# Shaping a minibinder against NusG

Our starting design is a 73-residue minibinder of three helices, which rests its first and third helices against the transcription termination/antitermination protein NusG from Coriobacteriia. Every structure and binding outcome here is computed, not measured.

Target sequence: MWYVAQVQAGRESSTLEMCRRLVPPSVMEDCFMPEYEVMWKIRGEWRLVKRLLFPGYLFFVADDPEALHRELSKVPLPIRLLGNEENSFFPLTGKERDWFLSFMDGSHTVRMSEGVITGDKITVTRGPLMGFEGDIRKIDRHKRRAYLDVSLFGRTVPASVGLEIVRKSA

Starting design: NQKALEEKIARTAESIVEFLIQRAPGMGPEEKARIRAEGMAALRDNFPDATPAEKKLVDEIGYEVADEFLARQ

Predicted starting complex, target first:
Amino acid sequence: MWYVAQVQAGRESSTLEMCRRLVPPSVMEDCFMPEYEVMWKIRGEWRLVKRLLFPGYLFFVADDPEALHRELSKVPLPIRLLGNEENSFFPLTGKERDWFLSFMDGSHTVRMSEGVITGDKITVTRGPLMGFEGDIRKIDRHKRRAYLDVSLFGRTVPASVGLEIVRKSA
Amino acid sequence: NQKALEEKIARTAESIVEFLIQRAPGMGPEEKARIRAEGMAALRDNFPDATPAEKKLVDEIGYEVADEFLARQ
């Protein structure tokens, strides 16, 4: 099952590496930080870069959330496994997890999508947004981004991913 | 090399600033100034071994990212 923990923003990568080193494989099958590709203008130059899909959060693949919680408490960095106040830790639903697995590549990265606009209609022609056009709330063509809503813990959470519109026609 | 460092700085800055914006109680001028200052402090803490030239890059790219994100609010 997939569990989510809040960590210190800006330290996601170092916290992830610490977890991989200190948490036994018998407790944690995998841990990762979801990323997305996007075009970013840095010092006057457009570059394809990776950004965090959910800043301040790490994802954990585990079977026993109580054991995971105990091992994470031994990591000397702030890590708060998400759950309720009664020590029940909530995984993503199977549907939510499977959606993310179809959306991300093998490195847990949402690749840059490509699309076209005809009149008011967007069609994604390449990439992970194919078939998700109805979930796109807004497109910023200049920044090559799409804004969409995703489901986390049964809640709608805003997200942005890379989308390049390669043709727009009436 | 320098392009890889610039991309790391930009990614780190976005992560910090976006996180602070999401948790802000509001987005008035005082809150934007606070997020900008806190974001830059946290960003600098992520590059403790930076040379003077690298510190200049951290600040330049960090403010560019923070100002871009805050302007959208």

Helix 1 supplies most of the interface. Its early turns meet the target's W40, I42, R43 and R47, and its later turns reach the target loops around A9 and P55. Helix 3 runs from the target's R43 toward K143 and R145. We compare each candidate with the template, the best design so far, which changes only when a candidate beats it.

## E60A

True or false: would E60A outperform the template? False, the two are predicted to tie, so the template stays. E60, on binder helix 3, forms a salt bridge with the target's R43, which alanine only grazes. That bridge appears dispensable, perhaps because exposed charges are nearly as well served by water.

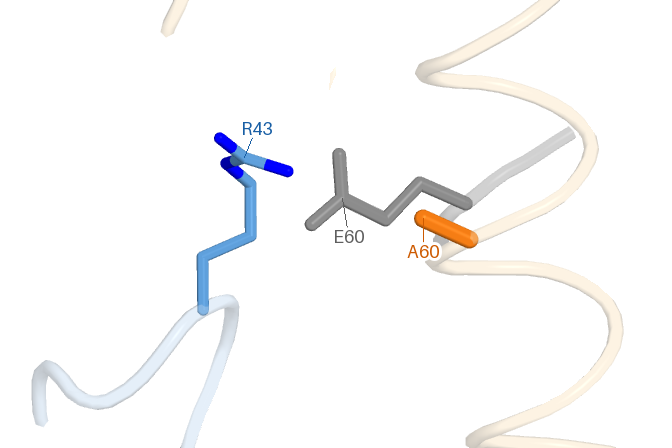
E60A beside the target's R43, with the old side chain gray, the new one orange and target residues blue. Throughout, dashed lines are the polar contacts of just the one model drawn; the text follows the consensus of the predictions, so the two can differ.

## A10F

Does A10F raise, lower or preserve binding? It lowers predicted binding. The binder's A10, on helix 1, nestles against the target's W40 and I42. Phenylalanine cannot be placed reliably, but its ring is plausibly too large for a space that suits a methyl group.

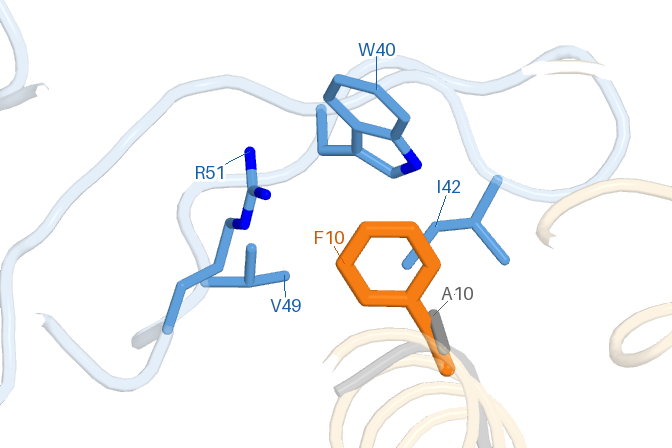
A10F among the target's W40, I42, V49 and R51.

## L57K

Should we expect L57K to boost binding? No, expect a decline. L57, on binder helix 3, leans on the target's R43. The lysine's position is uncertain, though a positive charge beside arginine is a likely liability.

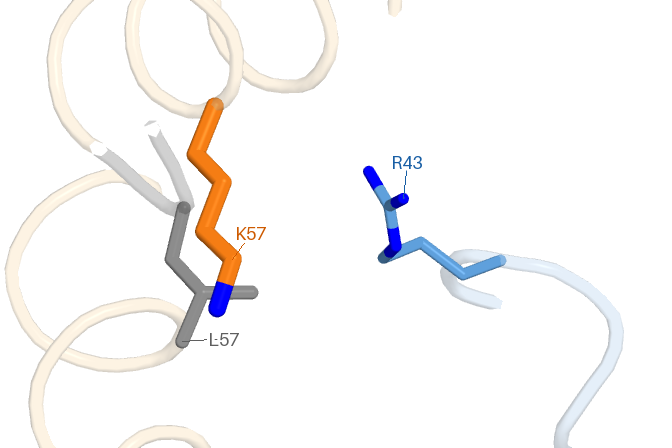
L57K next to the target's R43.

## D45E

True or false: would D45E bind better than the template? False, they come out about level in the prediction, and aspartate stays. D45, on binder helix 2, only brushes the target's R11. Glutamate has no dependable placement, but keeping the same charge at a marginal contact probably changes little.

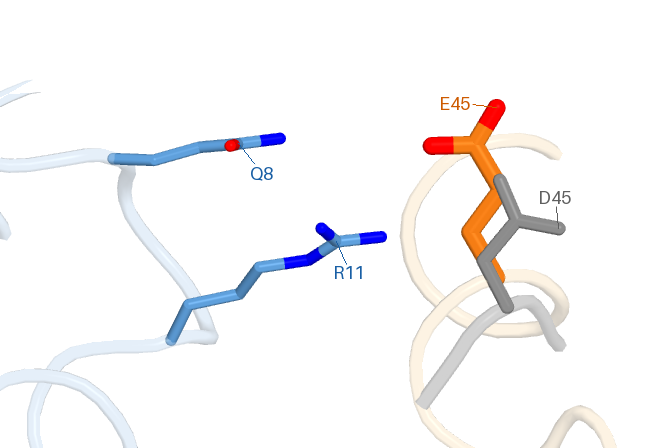
D45E with the target's Q8 and R11.

## R23I

Does R23I strengthen binding, weaken it or leave it alone? It weakens computed binding. R23, on binder helix 1, hydrogen-bonds to the target's Y57. Where isoleucine would sit is unclear, but its side chain cannot make that bond, which may explain the loss.

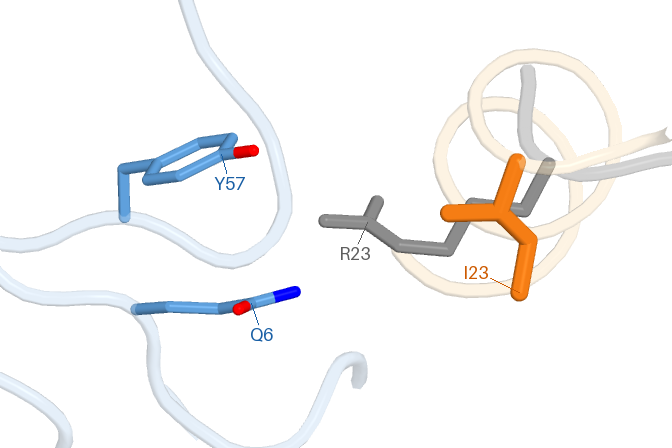
R23I near the target's Q6 and Y57.

## S15A, I16M and E18D

Should we expect a boost from S15A, I16M and E18D together? No, a decline is predicted. Along binder helix 1, S15 hydrogen-bonds to the target's E12, I16 covers the target's A9 and G10, and E18 rests on the target's P55. None of the replacements settles into a trustworthy arrangement, and we cannot assign the blame to any one.

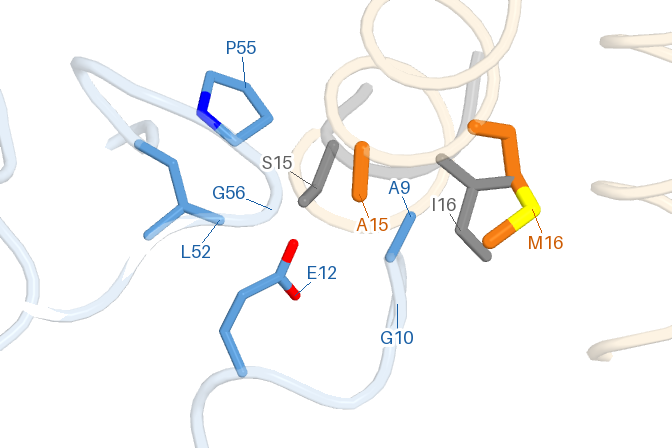
S15A and I16M with the target's A9, G10, E12, L52, P55 and G56.

## A42Q

True or false: would A42Q outperform the template? True, it is predicted to bind better, and it becomes the template. At this site on binder helix 2, neither alanine nor glutamine touches the target consistently, so the contacts do not explain the gain.

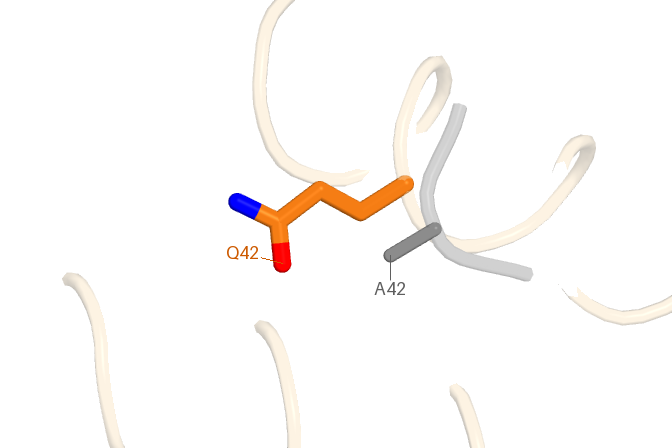
A42Q, with no target residue close enough to draw.

## E6F

Does E6F raise, lower or preserve binding? It lowers predicted binding sharply. E6, on binder helix 1, forms salt bridges with the target's R43 and R47. Phenylalanine's placement is unresolved, but it offers those arginines no negative charge. Unlike the binder's E60, this acid seems important, although the ring's bulk could also hurt.

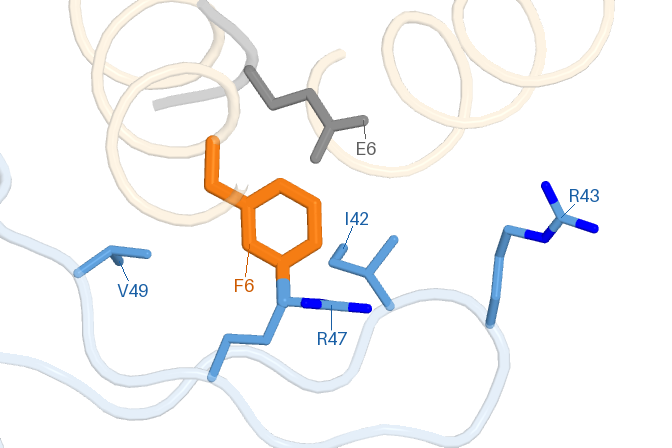
E6F amid the target's I42, R43, R47 and V49.

## E7I

Should we expect E7I to boost binding? Yes, a boost is predicted, and the substitution joins the template. Before the change, E7 on binder helix 1 lies against the target's V49 without a salt bridge. Isoleucine contacts the target's R47 as well as V49, and the binder's R11 gains packing against the target's K50. A nonpolar side chain may serve better here than an unpaired acid.

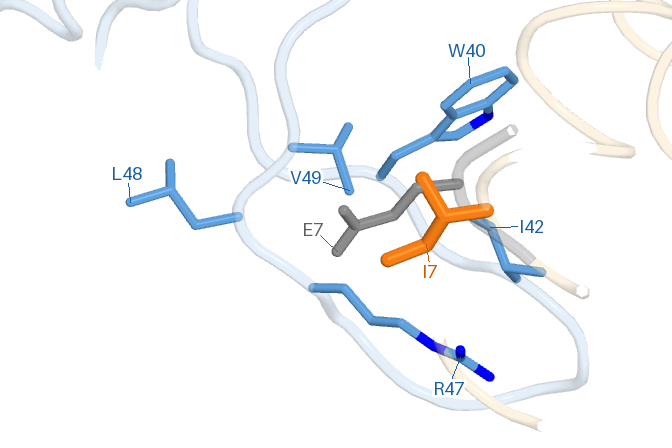
E7I with the target's W40, I42, R47, L48 and V49.

## R11K

True or false: would R11K beat the template? False, it is predicted to underperform. R11, on binder helix 1, forms a salt bridge with the target's E35, hydrogen-bonds to the backbone of the target's K50 and presses against that residue. Lysine keeps the polar links but loses the packing, while the binder's K3 comes near the like-charged target R47. Charge alone seems insufficient here.

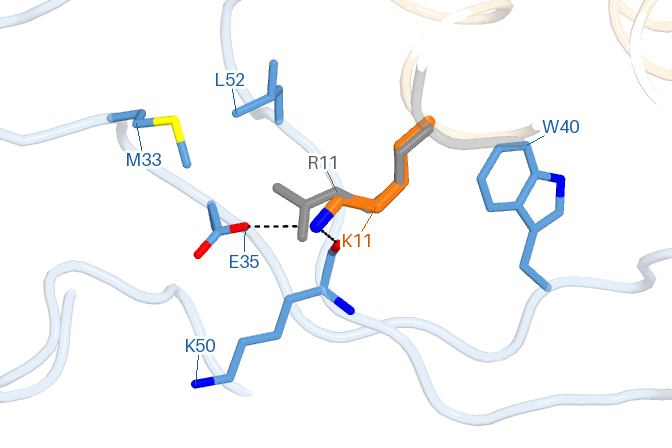
R11K among the target's M33, E35, W40, K50 and L52.

## R11K, F69Y and R72F

Do R11K, F69Y and R72F together raise, lower or preserve binding? They lower modelled binding. The binder's K11 keeps the bond to the target's K50 backbone and now leans on the target's R51, but the bridge to its E35 is gone. On binder helix 3, F69 only skims the target's R51, whereas Y69 hydrogen-bonds to the target's R145. The binder's F72 removes a like charge near that arginine and lies against the target's D140 and K143. Lysine is a suspect, having hurt alone, but the other substitutions are not isolated.

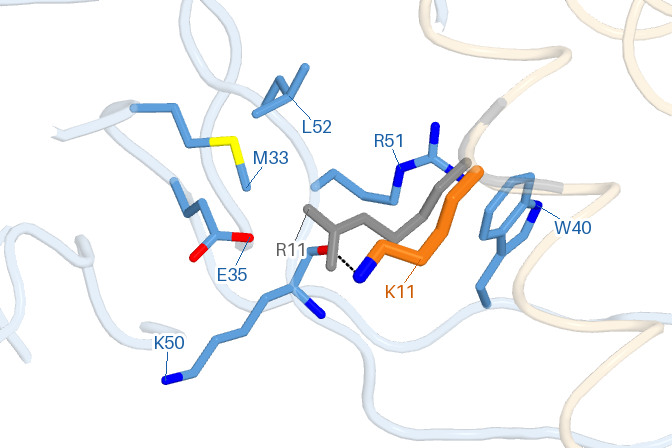
R11K with the target's M33, E35, W40, K50, R51 and L52.

## E18V

Should we expect E18V to improve binding? Yes, a large gain is predicted, and this candidate becomes the template. On binder helix 1, both side chains rest on the target's P55, but valine probably suits the nonpolar proline ring better than a charged glutamate does. Elsewhere, the binder's S15 gains contact with the target's A9, its E14 stops packing against the target's R51, and its R72 no longer sits near the target's R145.

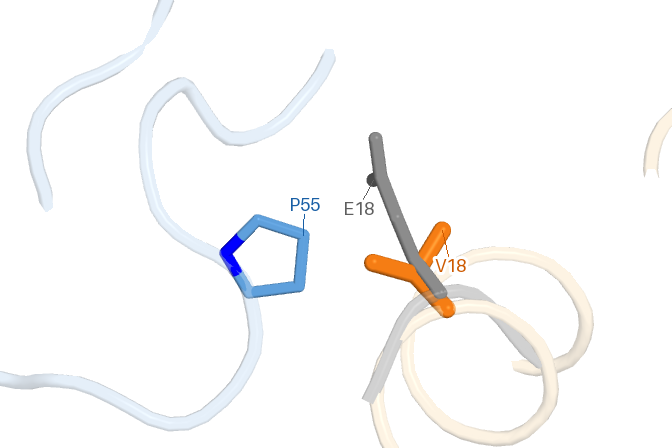
E18V beside the target's P55.

## I7E, E60W and R72K

True or false: would I7E, E60W and R72K together outperform the template? True, predicted binding improves, and all three carry forward. The binder's restored E7 touches the target's W40 and V49, and now forms a salt bridge with the target's R47, where isoleucine offered only packing. On binder helix 3, W60 gives up the bridge to the target's R43 and spreads over that residue and I42. The binder's R72 sat near the like-charged target K143, whereas K72 pairs with the target's D140. Each change is chemically plausible, but the credit belongs to the set.

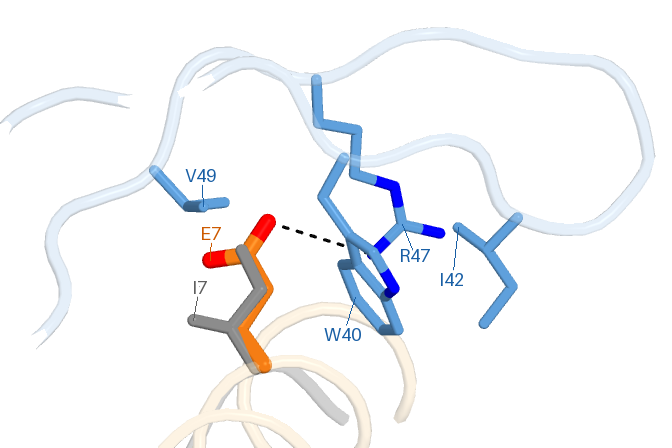
I7E with the target's W40, I42, R47 and V49.

## V18L, F19Y and D67E

Do V18L, F19Y and D67E strengthen, weaken or preserve binding? They weaken predicted binding. On binder helix 1, L18 still meets the target's P55. The binder's F19 lies across the target's Q6, A9, P55 and G56; tyrosine hydrogen-bonds to Q6 but leaves P55. The binder's R23 loses its own bond to the target's Q6, and its N46 loses contact with the target's R11. Position 67, on binder helix 3, has no lasting contact either way. The hydroxyl may displace a useful partner, though no substitution is tested alone.

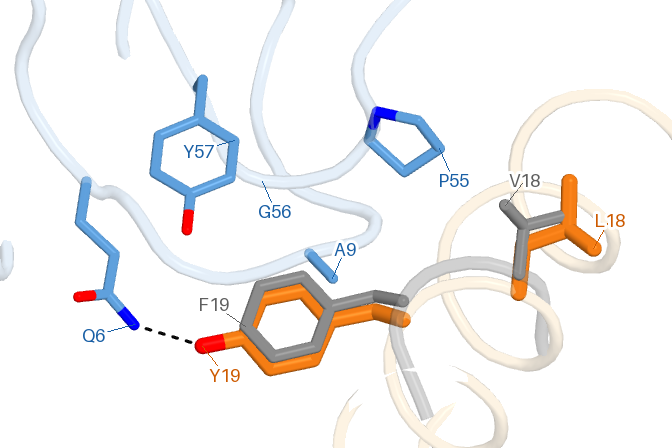
F19Y and V18L with the target's Q6, A9, P55, G56 and Y57.

## I16S

Should we expect I16S to boost binding? No, expect a drop. I16, on binder helix 1, covers the target's G10, while serine scarcely reaches that loop. The binder's T12 also loses the target's G10, and its N46 loses the target's R11. Isoleucine's bulk probably helps seat this whole patch.

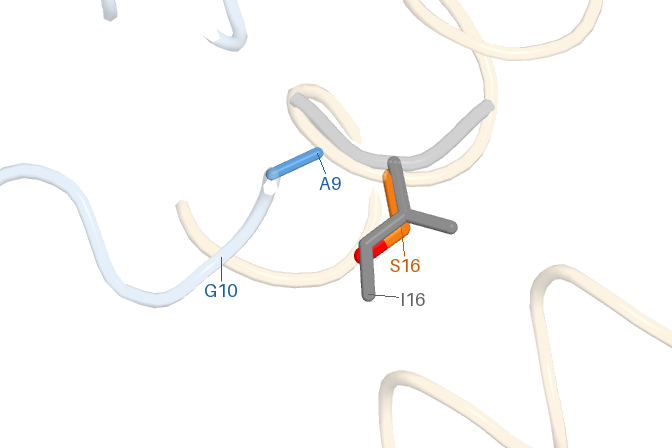
I16S beside the target's A9 and G10.

## What NusG wants from a binder

The best design carries A42Q, E18V, E60W and R72K, with position 7 back at glutamate. It is predicted to bind far better than the start, and its interface is modelled with confidence.

Final design: NQKALEEKIARTAESIVVFLIQRAPGMGPEEKARIRAEGMAQLRDNFPDATPAEKKLVDWIGYEVADEFLAKQ

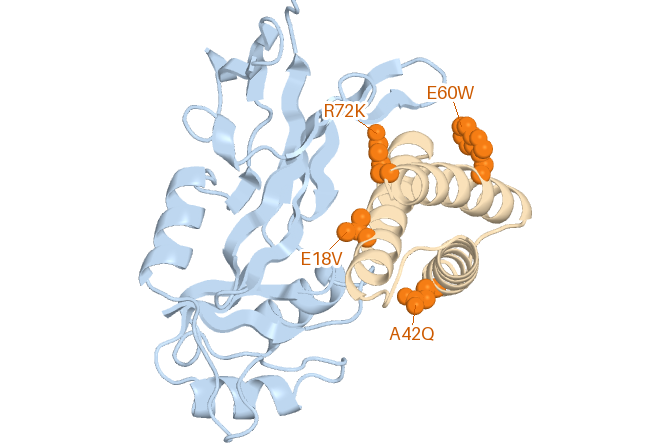
The final complex, with the target pale blue, the binder pale orange and side chains that differ from the start as orange spheres.

The predictions favor an interface carried by binder helix 1, with nonpolar side chains sized to their sites: alanine at 10 against the target's W40, isoleucine at 16 over its G10, and valine at 18 on its P55, alongside phenylalanine at 19. Around these, they favor glutamate at 6 for the target's R43 and R47, arginine at 11 for its E35 and K50, and arginine at 23 for its Q6 and Y57. Binder position 7 can offer either isoleucine packing or a paired glutamate, the latter favored together with tryptophan at 60 and lysine at 72. Glutamine at 42 is preferred for reasons the contacts leave open.

The predictions argue against a bulky ring at binder position 10, lysine at 11 or 57, serine at 16, isoleucine at 23 and, most strongly, trading the acid at 6 for phenylalanine.